User: The target is a HigA-family addiction module antidote protein from Bacteroidota: MNNLKKSHTFPLIHPGTILKEDVIETRNLTVTSAADYLQISRPMLSNILNGKAAITASMAIRIAAVFGGTASIWVDLQSEYDLRKAEMEFAAHPIEFQSVA

The starting binder is this nanobody: DVQLVESGGGLVQAGGSLRVSCAASGRTYILYRMGWFRQAPGKEREFVAAISLDDGSTYYADSVKGRFTISRDSAKNTVYLQMNSLKPEDTAVYYCAAQITMNSRYIYQAGYYFYWGQGTQVTVSS

Co-folded model of the target and the binder:
Amino acid sequence: MNNLKKSHTFPLIHPGTILKEDVIETRNLTVTSAADYLQISRPMLSNILNGKAAITASMAIRIAAVFGGTASIWVDLQSEYDLRKAEMEFAAHPIEFQSVA
Amino acid sequence: DVQLVESGGGLVQAGGSLRVSCAASGRTYILYRMGWFRQAPGKEREFVAAISLDDGSTYYADSVKGRFTISRDSAKNTVYLQMNSLKPEDTAVYYCAAQITMNSRYIYQAGYYFYWGQGTQVTVSS
Repeated sequence: MNNLKKSHTFPLIHPGTILKEDVIETRNLTVTSAADYLQISRPMLSNILNGKAAITASMAIRIAAVFGGTASIWVDLQSEYDLRKAEMEFAAHPIEFQSVA
Repeated sequence: DVQLVESGGGLVQAGGSLRVSCAASGRTYILYRMGWFRQAPGKEREFVAAISLDDGSTYYADSVKGRFTISRDSAKNTVYLQMNSLKPEDTAVYYCAAQITMNSRYIYQAGYYFYWGQGTQVTVSS
């Protein structure tokens, strides 16, 4: 498995920005009202939308229930983001590993 | 936001050819894959073809392999579906769609495409 092609050619986008710009704002919802629909606090939602907190599996289920679509998409987006971010961090500060495989 | 706009549909005789286009605009850098689904009256939307925007890998439904070719112009964020040897069974509304996840497990499933165009009609007369 090698995700380097995607991480080299595409910008690193936190999935919270997709939730913010393509789901919440397109429905003309405020952060407060969207948080109410999701049954979470406004600060919790704000952290996700600003890239400060992850979309957990539990949150993915809430998003799909409230806004439609498939919860697993959000899990995949978060996993892809986390891996790409870690790859960039290791590329910037390389660590040598001794393989035992 | 992302918008997908199809063009190029029309009426063509069986055995003929047609090319449909889909132009993506807006935040297109989030798209990993673009493709085509089609829907005939009274039927569910079915996968036709897709292309990965990172490496150009292509995917086709068995019913169109060898007859349809998907390609892209990355400079214009546009994908094309060249449809050759058209049959009356190919008559449908053709929808452009886009995925934002790299997970290849979902290539063939309409429910895992995040953005959709409004569709273009293709009619193949016998």

How does it sit on the target?

Model: Every structure and binding outcome here is inferred by computation, not observed. Numbering runs sequentially along each chain, without an antibody scheme.

In the binder's CDR1, Arg27 forms salt bridges with target Glu21 and Asp22, while Tyr29 meets target Pro11 and Ile13. Binder Tyr32 and CDR2's Asp54 rest against target Phe10. In CDR3, Ile100, Tyr112 and Phe114 cover target Ile18, Thr70, Ile73, Trp74 and Leu77. Binder residues 101 to 103 hydrogen-bond to target Glu80, and Tyr115 to target Asp22.

User: Is the variant with aspartate in place of Gly111 a stronger or weaker binder than the start?

Model: Neither; it is predicted to bind equivalently. This CDR3 glycine only grazes target Thr70 and Ile73. Aspartate makes a backbone hydrogen bond to Thr70 without evident benefit, so the starting design stays.

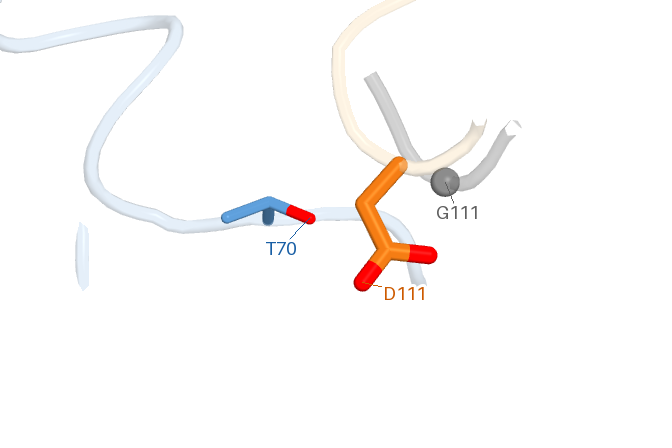
Aspartate (orange) in place of binder Gly111 (gray), with target Thr70 (blue). Here and below, any dashes link polar atoms that lie close in one sampled model; a bond that most other predictions lack is treated as absent in the text.

User: Suppose the binder has phenylalanine in place of Tyr115. Is it a poorer binder?

Model: No, a better one by prediction. This CDR3 ring loses its hydrogen bond to target Asp22 but still lies against it, suggesting the hydroxyl is dispensable. This becomes the best design so far, and substitutions now build on it.

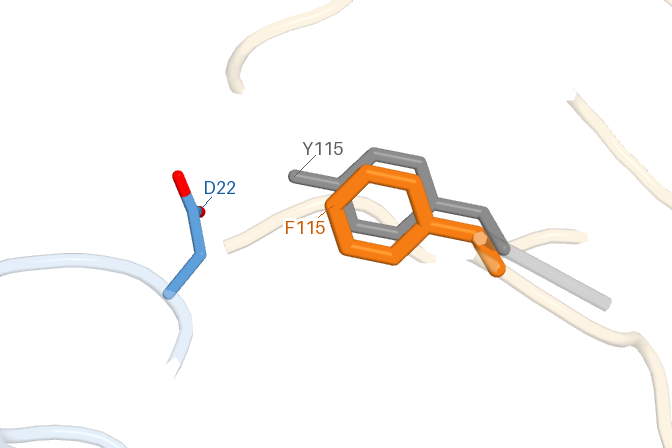
Phenylalanine in place of binder Tyr115, with target Asp22.

User: Would a variant with glutamate in place of Met102 bind better or worse than that?

Model: Far worse, as modelled. Like methionine, glutamate at this CDR3 position contacts target Glu80 and makes a backbone hydrogen bond to it. However, it brings two negative charges together, and their repulsion probably explains the loss.

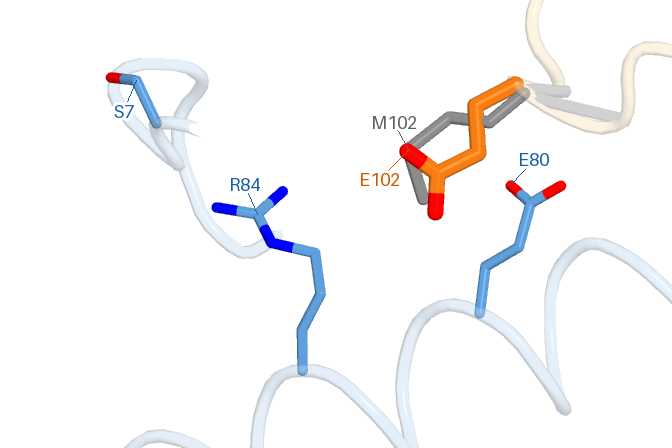
Glutamate in place of binder Met102, with target Ser7, Glu80 and Arg84.

User: Does leucine in place of Asn103 make a stronger or weaker binder?

Model: A far weaker one is predicted. Asparagine's backbone hydrogen bond to target Glu80 gives way to leucine's contacts with target Ile73, Asp76 and Leu77. Its CDR3 neighbours gain packing too, but binder Met102 and Gly111 lose their backbone bonds to target Glu80 and Thr70, respectively. The added nonpolar contact apparently cannot repay that rearrangement.

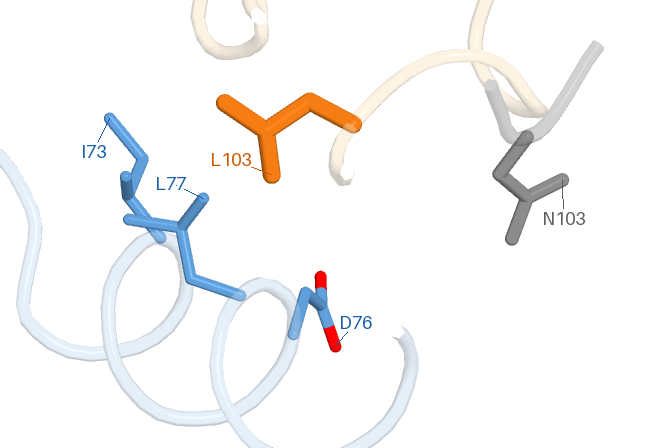
Leucine in place of binder Asn103, with the old binder overlaid on the new pose beside target Ile73, Asp76 and Leu77.

User: With histidine in place of Ile30, does the binder become poorer?

Model: Yes, much poorer in the predictions. In the best design so far, this CDR1 isoleucine sits against target Ile13. Histidine instead meets target Ile18 and hydrogen-bonds to Asp22, which seems a poor trade for the hydrophobic pairing.

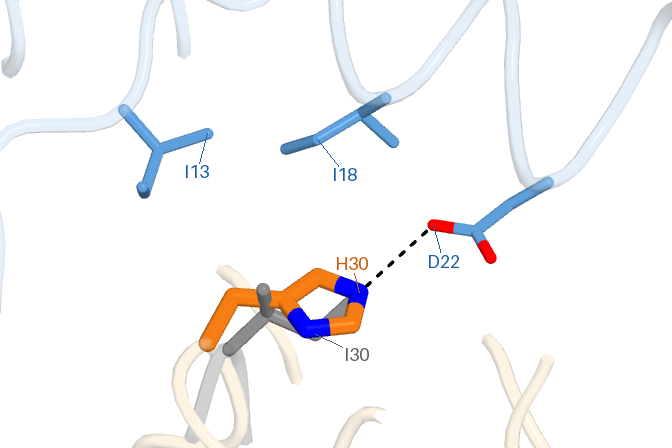
Histidine in place of binder Ile30, with target Ile13, Ile18 and Asp22.

User: Now that the binder carries Phe115, would aspartate in place of Gly111 make it bind better or worse?

Model: Better, as computed. Here glycine and aspartate both make the backbone hydrogen bond to target Thr70, so the contacts leave the gain unexplained. A substitution that is neutral in one background can evidently help in another. Asp111 joins Phe115 in the best design so far.

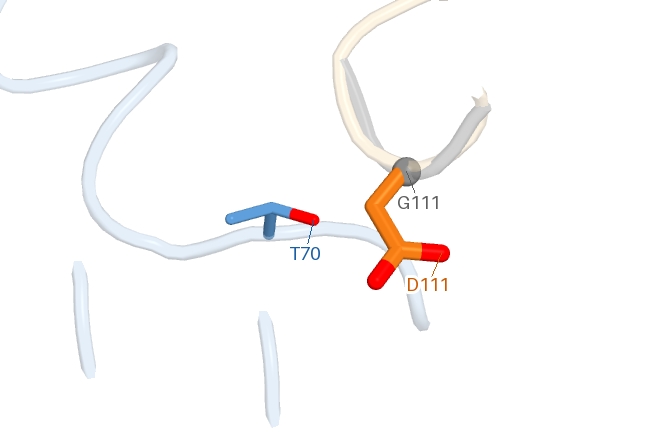
Aspartate in place of binder Gly111, with target Thr70.

User: Is the variant with alanine in place of Tyr32 stronger or weaker than that design?

Model: Its predicted binding is far weaker. The CDR1 tyrosine leans on target Phe10, whereas alanine keeps no consistent contact. Losing the aromatic pairing likely outweighs a new contact between binder Tyr112 and target Ile73.

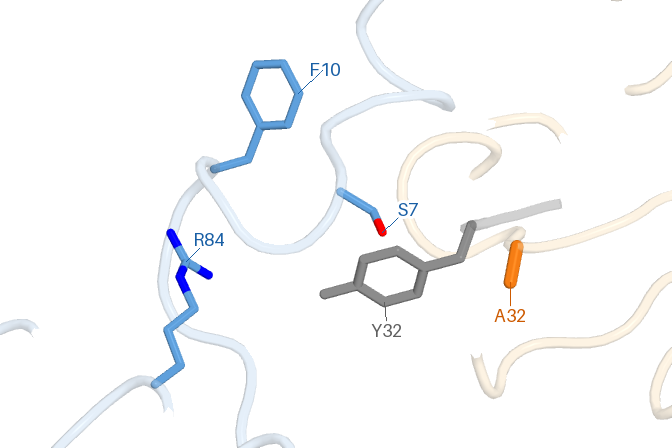
Alanine in place of binder Tyr32, with target Ser7, Phe10 and Arg84.

User: Suppose there is glutamate in place of Thr101. Is the binder poorer?

Model: Yes, it is expected to be. This CDR3 threonine fits against target Asp76 and Leu77. Glutamate contacts target Ile73 and Asp76, with its charge near both Asp76 and Glu80, so repulsion is again plausible. Binder Met102 also stops packing against target Glu80.

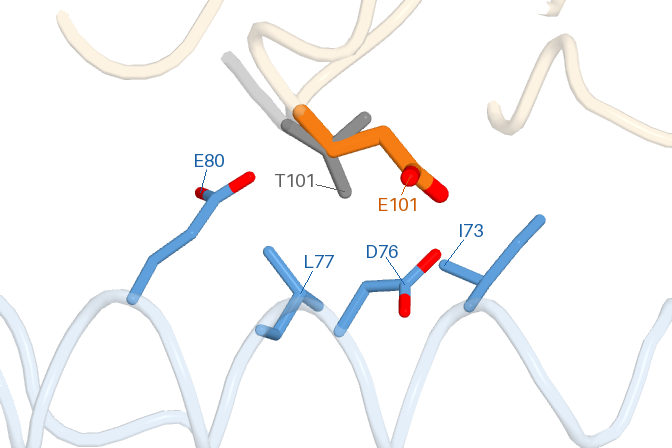
Glutamate in place of binder Thr101, with target Ile73, Asp76, Leu77 and Glu80.

User: Would the nanobody bind better or worse with leucine in place of Ile100?

Model: Worse, by prediction. Both side chains reach from CDR3 to target Ile18 and Leu77, but only isoleucine also reaches Ile73. Branching may matter on this hydrophobic patch, and new contacts from binder Tyr106 and Tyr112 do not appear to compensate.

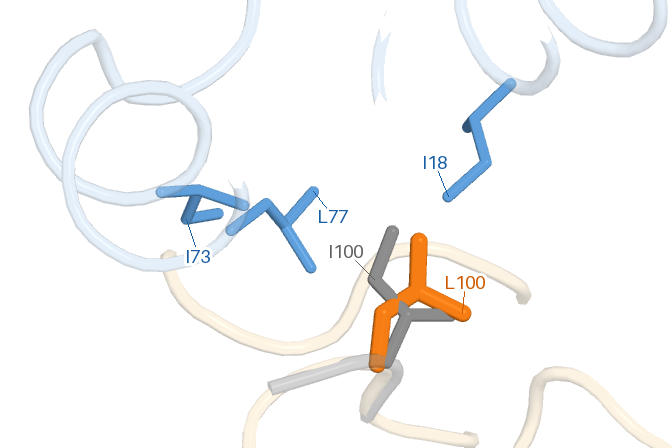
Leucine in place of binder Ile100, with target Ile18, Ile73 and Leu77.

User: Do asparagine in place of Thr101 and lysine in place of Met102 together give a stronger or weaker binder?

Model: A far weaker one, as modelled. Beforehand, the threonine contacts target Asp76 and Leu77, and the methionine target Ser7, His8 and Glu80. The variant cannot be placed reliably on the target, so its contacts are unknown and neither substitution can be singled out.

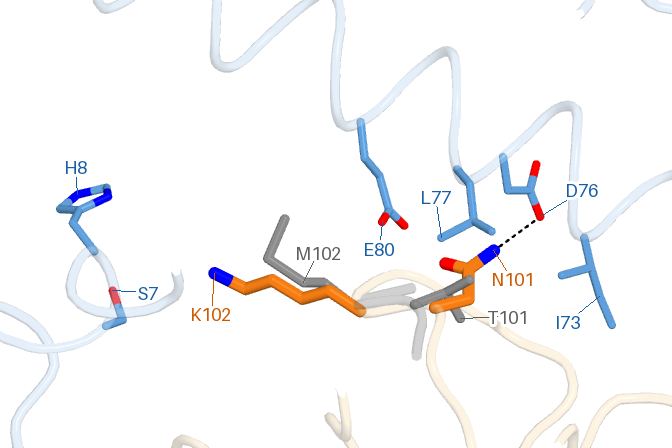
Asparagine and lysine in place of binder Thr101 and Met102, with target Ser7, His8, Asp76, Leu77 and Glu80.

User: Given isoleucine in place of Tyr32 and phenylalanine in place of Asp54, is the binder poorer?

Model: Yes, predicted binding falls sharply. Both positions still touch target Phe10, and binder Met102 now joins them. The contacts do not explain the drop or show which substitution causes it.

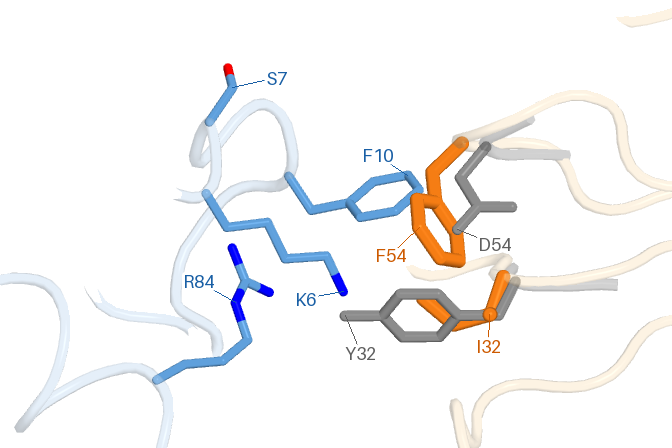
Isoleucine and phenylalanine in place of binder Tyr32 and Asp54, with target Lys6, Ser7, Phe10 and Arg84.

User: Does a variant with lysine in place of Asn103 bind better or worse?

Model: It is computed to bind worse. Lysine lies against target Asp76 and Glu80 but forms no salt bridge, despite the opposite charges. As with leucine, this position's backbone hydrogen bond to Glu80 disappears, which may contribute.

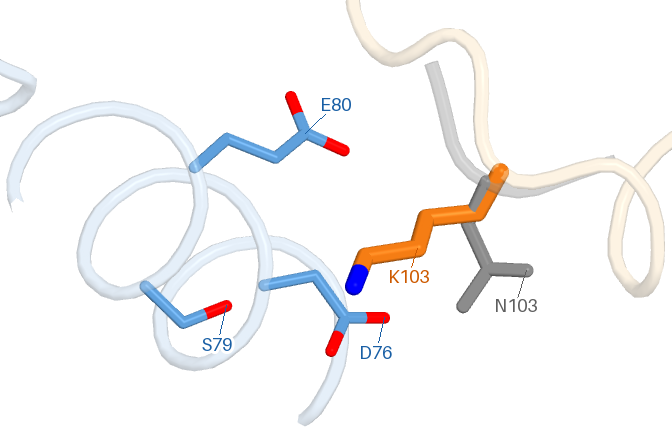
Lysine in place of binder Asn103, with target Asp76, Ser79 and Glu80.

User: Is the binder stronger or weaker with glutamate in place of Asp54 and serine in place of Asn103?

Model: Weaker, according to the predictions. Glutamate preserves the contact with target Phe10, and serine the backbone bond to target Glu80. Elsewhere, binder Ile100 leaves target Ile73, while binder Phe114 gains target Ile18. The cause is unclear, and either substitution could be responsible.

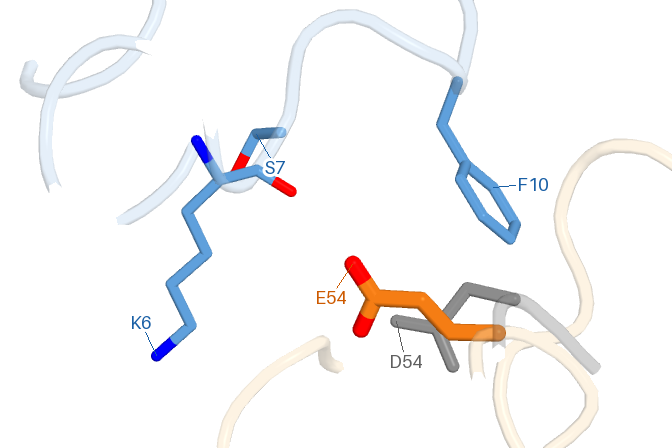
Glutamate in place of binder Asp54, with target Lys6, Ser7 and Phe10.

User: Suppose it has lysine in place of Arg27 and tyrosine in place of Asp111. Is it a poorer binder?

Model: Yes, a far poorer one is expected. Arginine's salt bridges to target Glu21 and Asp22 and aspartate's backbone bond to target Thr70 may be disrupted. With no trustworthy arrangement for this variant, though, that remains a guess, as does each substitution's share.

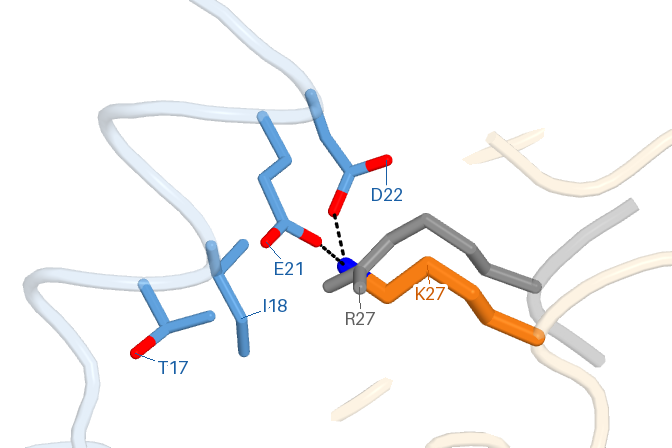
Lysine in place of binder Arg27, with target Thr17, Ile18, Glu21 and Asp22.

User: Would a variant with asparagine in place of Tyr32 and isoleucine in place of Phe114 bind better or worse?

Model: Far worse, as computed. It removes the CDR1 ring on target Phe10 and the CDR3 ring on target Trp74. Lost aromatic packing is plausible, but how the variant sits is uncertain, and the two effects cannot be separated.

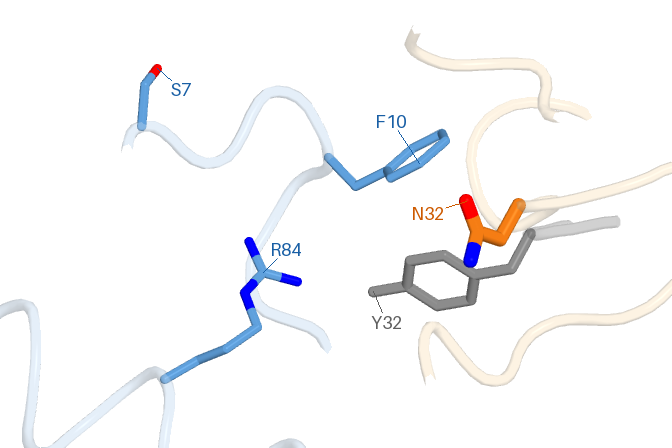
Asparagine in place of binder Tyr32, with target Ser7, Phe10 and Arg84.

User: With histidine in place of Tyr29 and arginine in place of Tyr106, is the binder stronger or weaker?

Model: Stronger, by prediction, and both are kept. In CDR1, tyrosine's packing against target Ile13 becomes histidine's light touch on Pro11 and Ile13. In CDR3, position 106 only skims target Asp76 before and after, though arginine may suit that acidic neighbourhood. Binder Met102 gains contact with target Arg84, and binder Tyr112 trades its hydrogen bond to target Ser72 for packing. Neither substitution can take the credit alone.

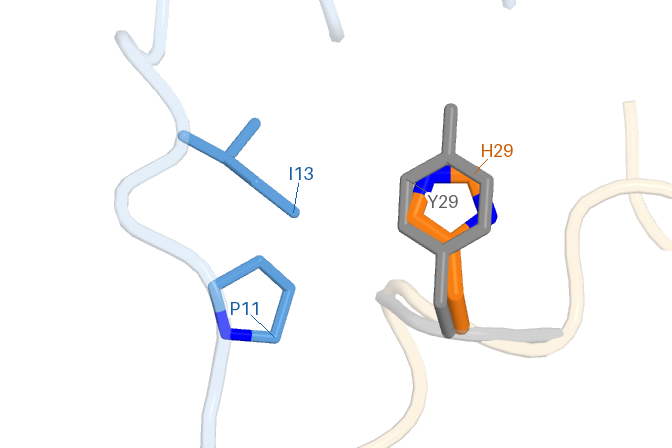
Histidine in place of binder Tyr29, with target Pro11 and Ile13.

User: Which design is best overall?

Model: The one carrying His29, Arg106, Asp111 and Phe115: DVQLVESGGGLVQAGGSLRVSCAASGRTHILYRMGWFRQAPGKEREFVAAISLDDGSTYYADSVKGRFTISRDSAKNTVYLQMNSLKPEDTAVYYCAAQITMNSRRIYQADYYFFWGQGTQVTVSS

It is predicted to bind far better than the start, and its interface is modelled with confidence.

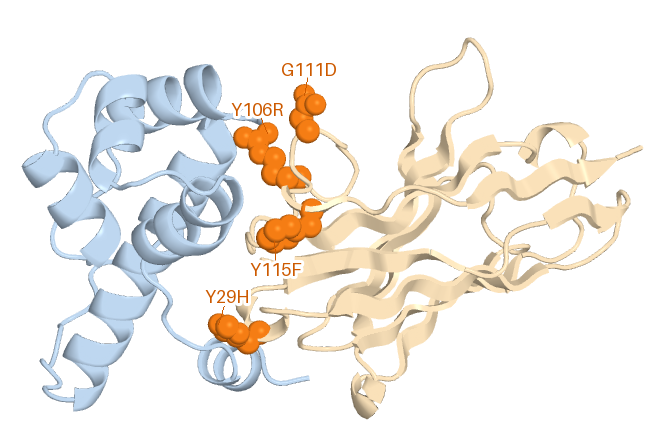
The final complex, with the target pale blue, the binder pale orange and side chains that differ from the start as orange spheres.

User: What does this target want from a binder?

Model: The predictions favor well-fitted nonpolar side chains: binder Ile100 on target Ile18 and Leu77, binder Ile30 on target Ile13, and aromatic Tyr32 on target Phe10. Along the target's acidic Asp76 and Glu80, they favor the binder's uncharged Thr101, Met102 and Asn103, the latter two making backbone hydrogen bonds to Glu80.

They also favor binder Phe115 against target Asp22 and, alongside it, Asp111 at target Thr70. His29 and Arg106 are supported only as a pair. Binder Arg27 at target Glu21 and Asp22, and binder Phe114 at target Trp74, look worth keeping, although no variant changes either alone.

The predictions argue against acidic residues at binder positions 101 and 102, leucine or lysine at 103, histidine at 30, and losing the ring at 32. Even leucine in place of Ile100 costs predicted binding, so shape appears to matter as well as chemistry.